# Recognizing a strand and loop surface on FliK

The site considered here, on the flagellar hook-length control protein FliK from Flavobacteriales, poses a mixed chemical problem. Prolines, branched aliphatic side chains and aromatic rings lie beside a positively charged arginine and loops with accessible backbone groups. A partner has to cover nonpolar surface while accommodating polar atoms that would otherwise bond to water.

The target sequence is: MPVVPSVGFQIRTLPVGYKRVNFNNRSYYAHNGIYFVKVNNYYEVITPEIGTVVYELPEDVEKVTIDGARYYEFNNVLYEKIQVDGTRAYEVIGFVEN

The starting design, an 83-residue minibinder, is: EFEKVTAKVWMINEEEDKTIYYFVFKDKDGKNAALQVEIDKDGKVLYVAYGSASVKTAKMEVKVPVEPIKEGDTVTIDLKELN

Folding the sequences together gives this model.
């Protein structure tokens, strides 16, 4: 388990280098495998929705094999590598429990 | 009154008049905890926010090392919960 900010933690300034993520007409932010939504004047750490697409994963992501297929896991979030218009990306497909 | 905590420097934001540090560590229950600490150019702490997966927000006083700190470093910080 990585040591990262937990769901519900609120910060008033996003980390430098964050990326905006749009999914289901909702905007939220991603940085290094951690996801935020704006709540009033703060940003709150959230769990990403299944189907969320990002273009980078943290360096310390774990590779996992399930039924012969390769996936990526970070902070209990499970990703599948995909292609978006010829660009490598990663889609949230589920979660693992600890 | 202060307790020493070994924390990872998760992120550093440099702003014109302050530096913002994000520390992450395990609390007493082994759950993830985080601190946002904002410090001016003179080393004065301007703002502290604390939260953990144990679902406790708390007001904290913090002392951060005077040495140069980089993202990814493991550092010892001093924490005291305020009433």
């Amino acid at each position: 388990m990585p040591v990262v900010p937990s769901v519900g933690f609120q910060i008033r300034t996003l980390p430098v280098g964050y990326k905006r993520v749009n999914f289901n007409n909702r905007s939220y932010y991603a940085h290094n495998g951690i996801y935020f939504v704006k709540v009033n004047n703060y940003y709150e750490v959230i769990t990403p929705e299944i189907g969320t697409v990002v273009y980078e994963l943290p360096e310390d992501v774990e590779k996992v094999t399930i039924d012969g297929a390769r996936y990526y896991e970070f902070n209990n979030v499970l990703y599948e590598k995909i292609q978006v218009d010829g660009t490598r990306a990663y889609e949230v497909i589920g979660f693992v429990e600890n | 009154e202060f307790e020493k905590v070994t924390a990872k420097v998760w992120m550093i934001n440099e702003e014109e008049d302050k530096t913002i540090y994000y520390f992450v560590f395990k609390d007493k229950d082994g759950k993830n905890a985080a601190l946002q600490v904002e410090i001016d150019k003179d080393g004065k702490v301007l703002y502290v926010a604390y939260g953990s997966a144990s679902v406790k927000t708390a007001k904290m006083e913090v002392k951060v090392p005077v040495e140069p700190i980089k993202e990814g470093d493991t550092v010892t910080i001093d924490l005291k919960e305020l009433n």

Every structure and outcome here is computed, and none rests on a binding measurement. Each design makes substitutions in the binder and is compared with the working design, the best one up to that point.

## The nonpolar patch and the arginine beside it

The design p.Trp10Arg + p.Ile20Lys ranks lower than the starting design. The binder's Trp10, in its first strand, ordinarily rests against target Pro5, Pro15, His31, Ile34 and Phe36, while its Ile20, in the second strand, touches target Thr13. With both replaced, no reliable binding geometry emerges. Positive charges probably suit these nonpolar contacts poorly, although the two effects cannot be separated.

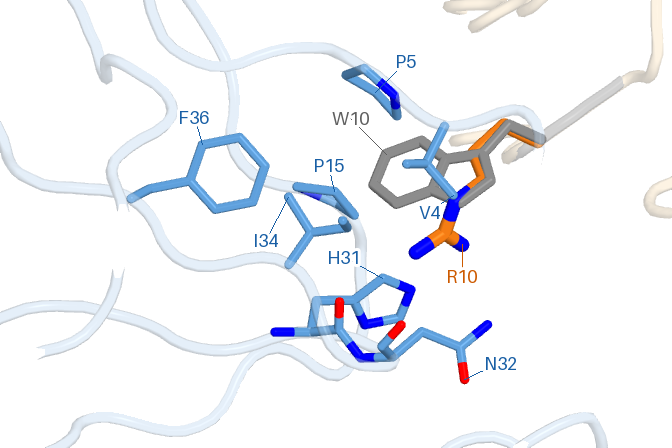
Substitution p.Trp10Arg, laid onto the earlier pose near target Pro5, Pro15, His31, Ile34 and Phe36, with the old side chain gray, the new one orange and target residues blue. Throughout, dashed lines are the polar contacts of just the one model drawn; the text counts only contacts that most of the models share.

With p.Glu38Ile + p.Tyr50Ala, the ranking is essentially unchanged. The third-strand Glu38 gives up a salt bridge to target Arg12, which isoleucine only grazes, and fourth-strand position 50 loses a faint contact with target Phe9. The binder shifts: its Trp10 leaves target His31 and Ile34, and its Asn13 loses a hydrogen bond to target Leu14. Binder Trp10 and Met11 now reach target Ile11, and binder Tyr22 reaches Phe9, which may compensate.

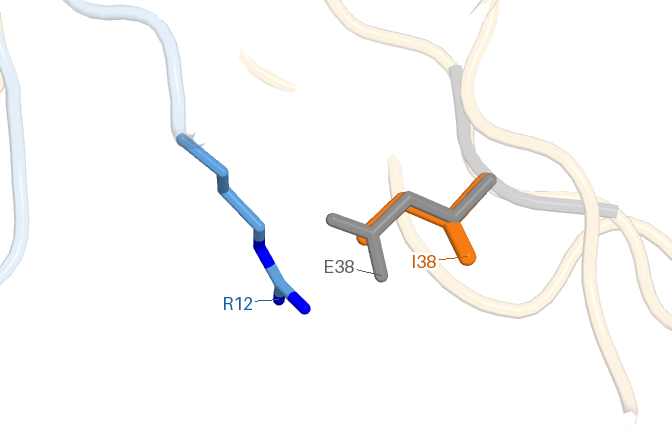
Substitution p.Glu38Ile near target Arg12, with the old binder laid onto the new pose.

## The first strand and the target's Arg12–Val16 loop

The pair p.Trp10Val + p.Asn13Phe is predicted to destabilize the complex. Binder Asn13 normally hydrogen-bonds to the backbone of target Leu14 and Val16 and lies against Pro15 and Val16. A phenyl ring cannot make those bonds, and valine has far less surface than tryptophan. Either change could explain why the model finds no convincing placement.

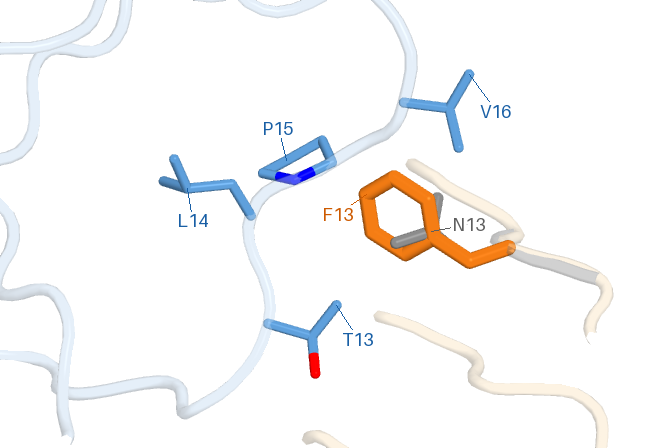
Substitution p.Asn13Phe, laid onto the earlier pose beside target Thr13, Leu14, Pro15 and Val16.

The single substitution p.Asn13Gln makes no appreciable difference to the score. The longer amide keeps the bond to target Leu14 but loses the contacts with Pro15 and Val16. Binder Ile20 also parts from target Thr13, and binder Gln36 from the backbone of target Arg12. The full set of asparagine contacts is apparently unnecessary.

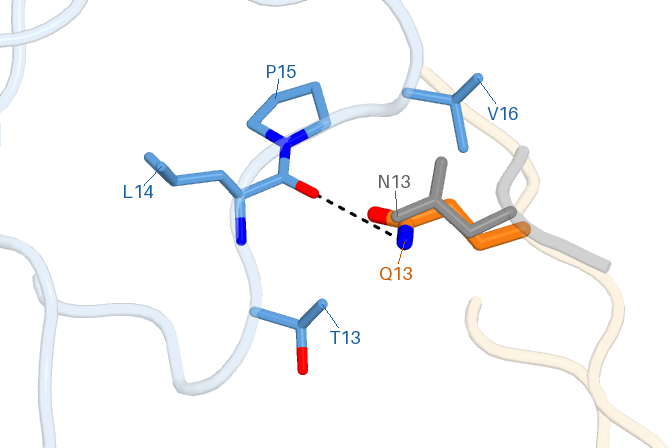
Substitution p.Asn13Gln beside target Thr13, Leu14, Pro15 and Val16.

## The second and third strands

A predicted loss follows p.Glu15Thr + p.Ala34Ser. The binder's Glu15 lies in a loop and only brushes target Thr13, whereas its third-strand Ala34 fits against target Pro5 and Phe9. The variant has no dependable pose. A hydroxyl in that nonpolar space is a plausible cause, but the loop substitution may contribute.

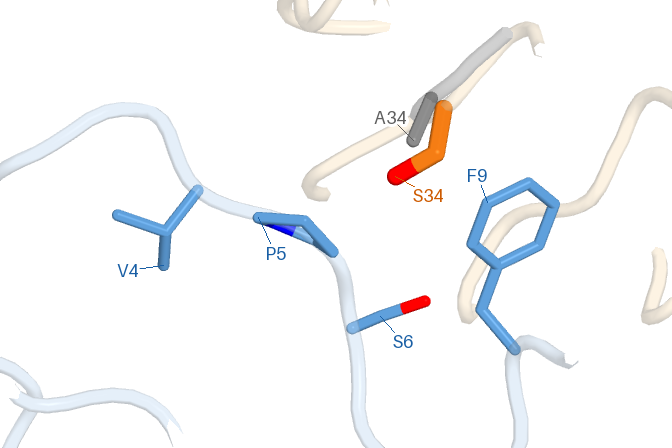
Substitution p.Ala34Ser with target Val4, Pro5, Ser6 and Phe9.

The design p.Met11Ala + p.Gln36Arg is far inferior by the score. In the working design, binder Met11 lies on target Pro15 and His31, and third-strand Gln36 touches target Ile11 and bonds to the Arg12 backbone. After substitution, the binder cannot be placed with confidence. Repulsion between the new arginine and target Arg12 is a reasonable suspicion, though the methionine is lost at the same time.

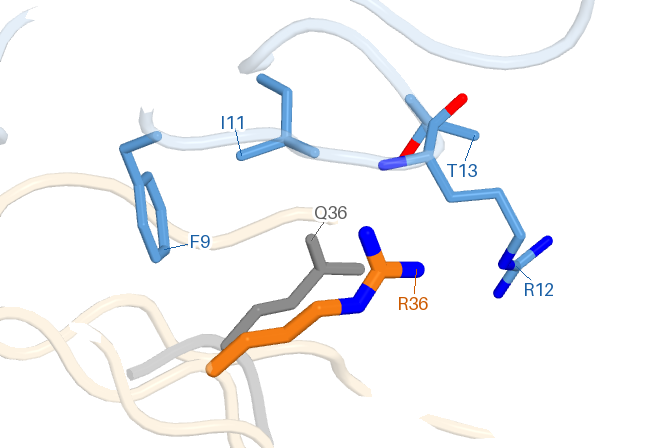
Substitution p.Gln36Arg with target Phe9, Ile11, Arg12 and Thr13.

For p.Ile20Val, the ranking holds about level. Shorter by one carbon, valine no longer makes steady contact with target Thr13, suggesting that this contact contributes little.

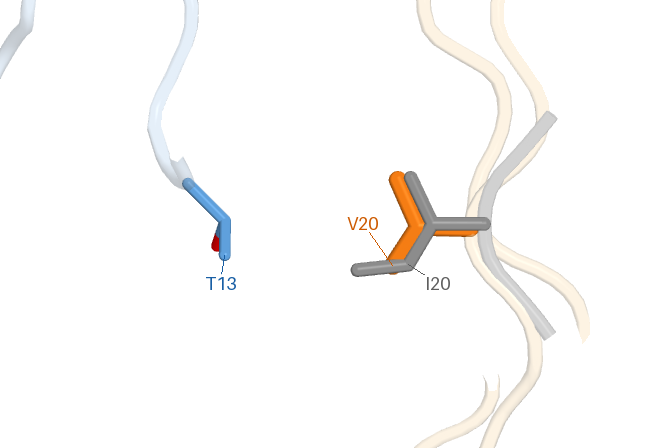
Substitution p.Ile20Val near target Thr13.

The design p.Asn32Val ranks lower. The binder's Asn32, in the third strand, hydrogen-bonds to the backbone of target Val4, and with valine in its place the pose becomes uncertain. Although the target side chains here are largely nonpolar, their backbone seems to need a polar partner, which valine cannot supply.

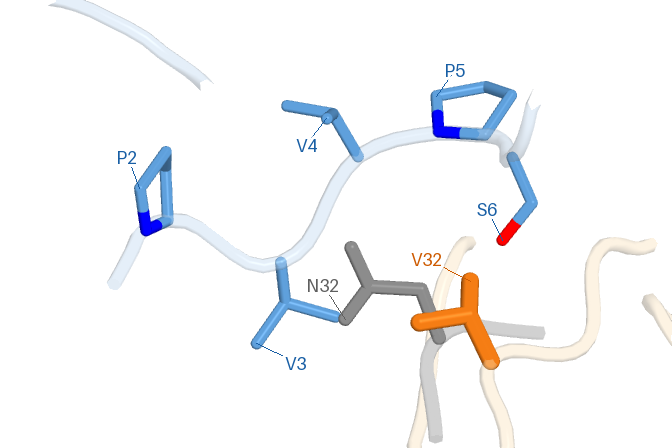
Substitution p.Asn32Val beside target Pro2, Val3, Val4, Pro5 and Ser6.

Neither a predicted gain nor a loss comes from p.Tyr22Phe. Removing the hydroxyl from this second-strand residue ends a hydrogen bond to the backbone of target Thr13, and binder Gln36 loses its bond to target Arg12. The ring stays on target Ile11 and also meets Pro5, so aromatic packing appears sufficient at this position.

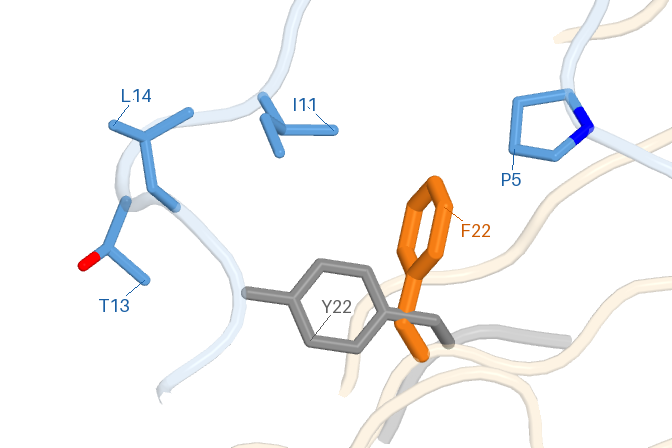
Substitution p.Tyr22Phe with target Pro5, Ile11, Thr13 and Leu14.

## Position 10 and the surface around target Pro5

The combination p.Trp10Ile + p.Gly51Leu brings a large predicted loss. Isoleucine replaces the broad indole ring, and leucine adds bulk in the fourth strand, where glycine only skims target Phe9. No well-defined complex results. Lost coverage, crowding or both could be responsible.

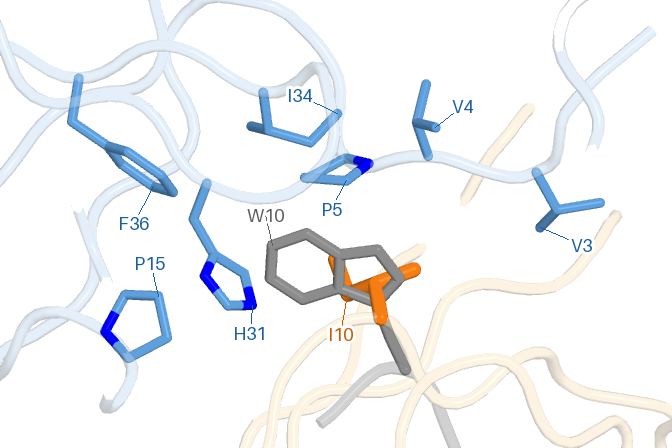
Substitution p.Trp10Ile with target Pro5, Pro15, His31, Ile34 and Phe36.

Alone, p.Trp10Leu ranks far lower. The binder again lacks a reliable pose, and this time the effect belongs to position 10. Leucine is hydrophobic, but probably cannot span the surface from target Pro5 and Pro15 to His31, Ile34 and Phe36. A need for a large, flat side chain also fits the designs containing arginine, valine or isoleucine here.

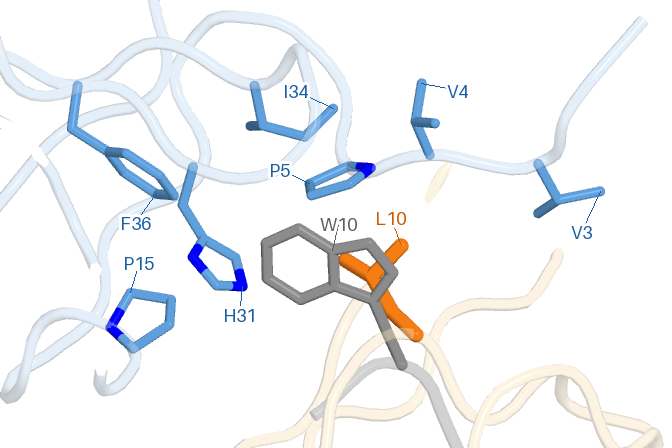
Substitution p.Trp10Leu with target Pro5, Pro15, His31, Ile34 and Phe36.

## Position 36 and target Arg12

The substitution p.Gln36Glu is predicted to stabilize the complex greatly, and the variant becomes the working design. Glutamate retains the contact with target Ile11 and the bond to the Arg12 backbone, while also lying against Arg12 and bonding to the Thr13 backbone. A carboxylate can accept hydrogen bonds through both oxygens, and its charge likely complements the arginine, although no salt bridge is seen between them. This reading agrees with the poor showing of the design carrying Arg36.

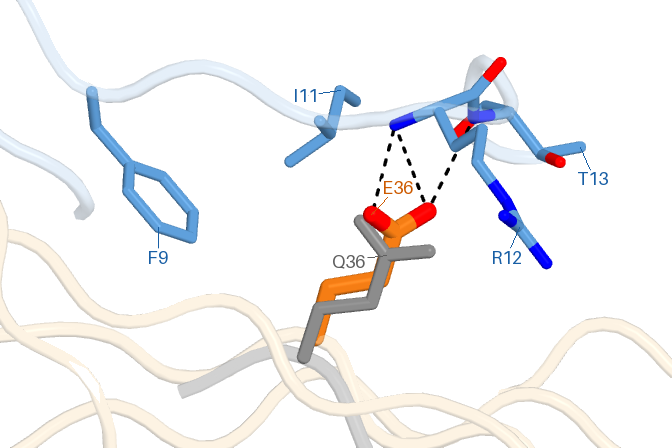
Substitution p.Gln36Glu with target Phe9, Ile11, Arg12 and Thr13.

## The binder's loops and first two strands

Against the Glu36 working design, p.Ala58Pro is inferior by the score. Neither residue at this loop position makes lasting contact with the target. The one new interaction, a backbone hydrogen bond from binder Asn32 to target Ser6, does not explain the decline.

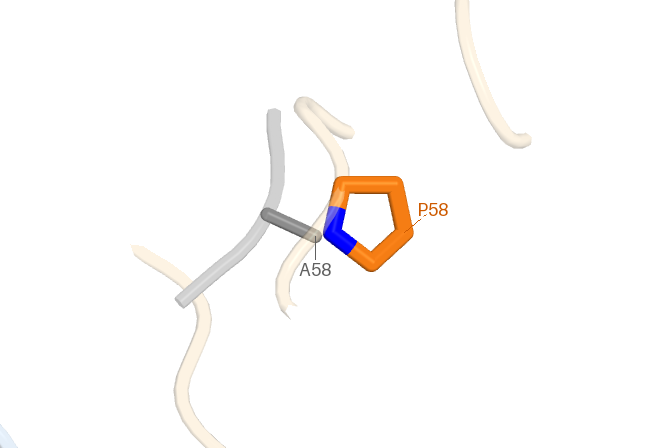
Substitution p.Ala58Pro, with no target residue close enough to be drawn.

The design p.Val66Pro ranks about the same as the working design. This loop position also stays clear of the target before and after substitution. Binder Glu36 stops packing against target Arg12 at no evident cost, which suggests that its advantage does not depend on that packing.

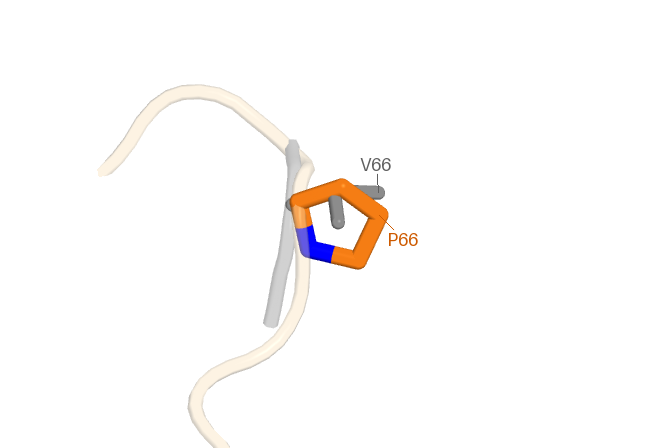
Substitution p.Val66Pro, with no target residue close enough to be drawn.

Together, p.Met11Gly + p.Ala58Pro give a large predicted gain, and both pass into the working design. Met11 lies against target Pro15, Val16 and His31, whereas glycine only grazes Pro15 and His31. The neighboring binder Trp10 now forms backbone hydrogen bonds to target His31 and Asn32 and packs against the latter. In exchange, binder Asn13 loses its contact with target Pro15 and its bond to Val16, and binder Ala53 loses a backbone bond to target Ser6.

Pro58 still makes no steady contact and ranks lower by itself, so the gain points to Gly11, at least in this pairing. Removing the side chain may let the first strand settle closer to the target. The earlier design with Ala11 is no clean test of that idea, because it also carries Arg36.

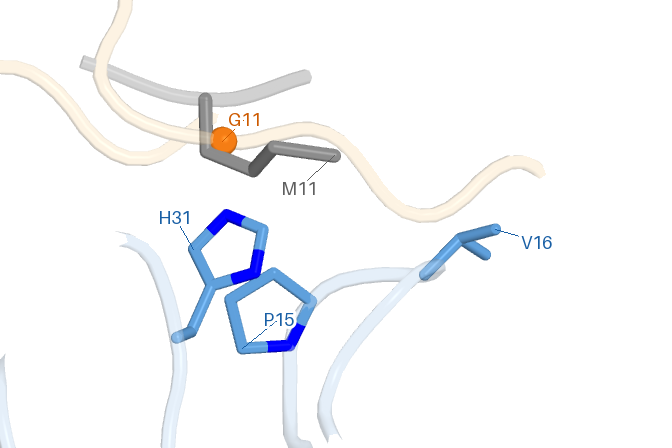
Substitution p.Met11Gly with target Pro15, Val16 and His31.

The substitution p.Val24Leu is predicted to destabilize the complex. Both residues at this second-strand position meet target Val3, Val4 and Pro5, but the contacts around them change. Hydrogen bonds are lost from binder Trp10 to target Asn32, from binder Ile12 to target Val16, and from binder Asn32 to target Pro2. Binder Asn13 recovers its contacts with target Pro15 and Val16, evidently without making up the difference. The longer side chain may disturb the close fit.

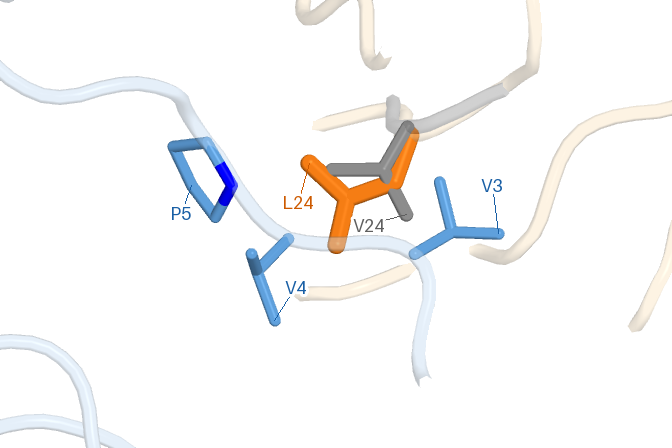
Substitution p.Val24Leu with target Val3, Val4 and Pro5.

With p.Ile12Leu, the score hardly moves. This first-strand residue bonds to target Val16 backbone to backbone, an interaction that leucine preserves, so the branching of the side chain seems to matter little.

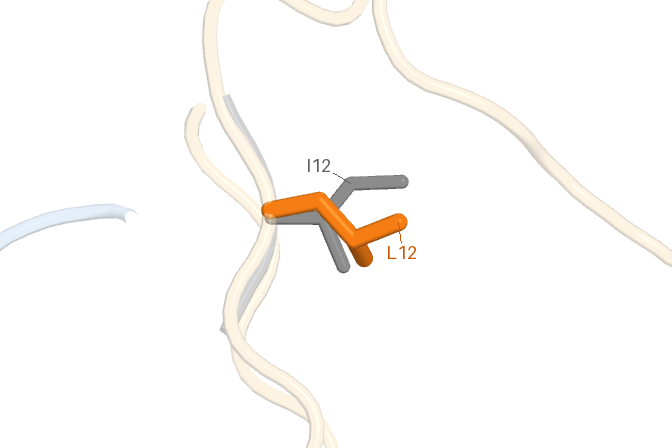
Substitution p.Ile12Leu, with no target residue close enough to be drawn.

## What the site asks of a binder

The best design overall carries p.Met11Gly + p.Gln36Glu + p.Ala58Pro. It ranks far higher than the starting design, and its interface is predicted with confidence.

Its sequence is: EFEKVTAKVWGINEEEDKTIYYFVFKDKDGKNAALEVEIDKDGKVLYVAYGSASVKTPKMEVKVPVEPIKEGDTVTIDLKELN

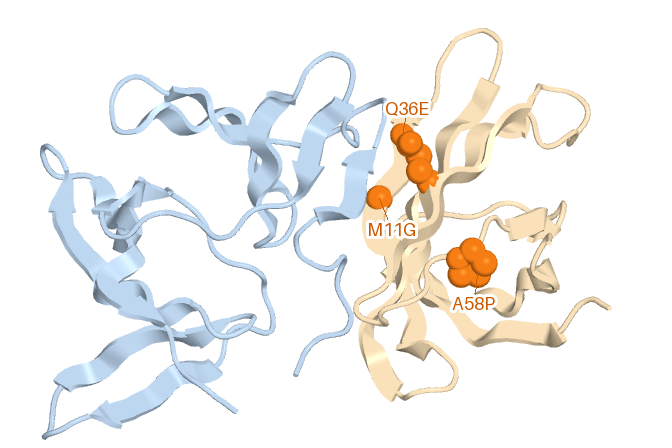
The whole final complex, with the target pale blue, the binder pale orange and the side chains that differ from the start as orange spheres.

The predictions favor a binder that combines broad nonpolar coverage with hydrogen bonds to the target's loop backbone. Binder Trp10 supplies much of the coverage, across target Pro5, Pro15, His31, Ile34 and Phe36. Glycine is favored beside it, though tested only together with Pro58. Binder Glu36 presents a carboxylate to the backbone of target Arg12 and Thr13, and binder Asn32 presents an amide to that of target Pro2 and Val4.

Compact nonpolar residues complete the fit: binder Val24 against target Val3 to Pro5 and, on weaker evidence, binder Ala34 against target Pro5 and Phe9. Either tyrosine or phenylalanine serves at binder position 22, and either amide at position 13. Conservative changes at positions 12 and 20 are tolerated, and the Glu38 salt bridge appears replaceable when other contacts form.

The predictions argue against replacing binder Trp10 with a smaller aliphatic residue, putting valine at position 32, lengthening Val24 to leucine or adding Pro58 by itself. They also suggest avoiding a positive charge at position 36, beside the target's Arg12.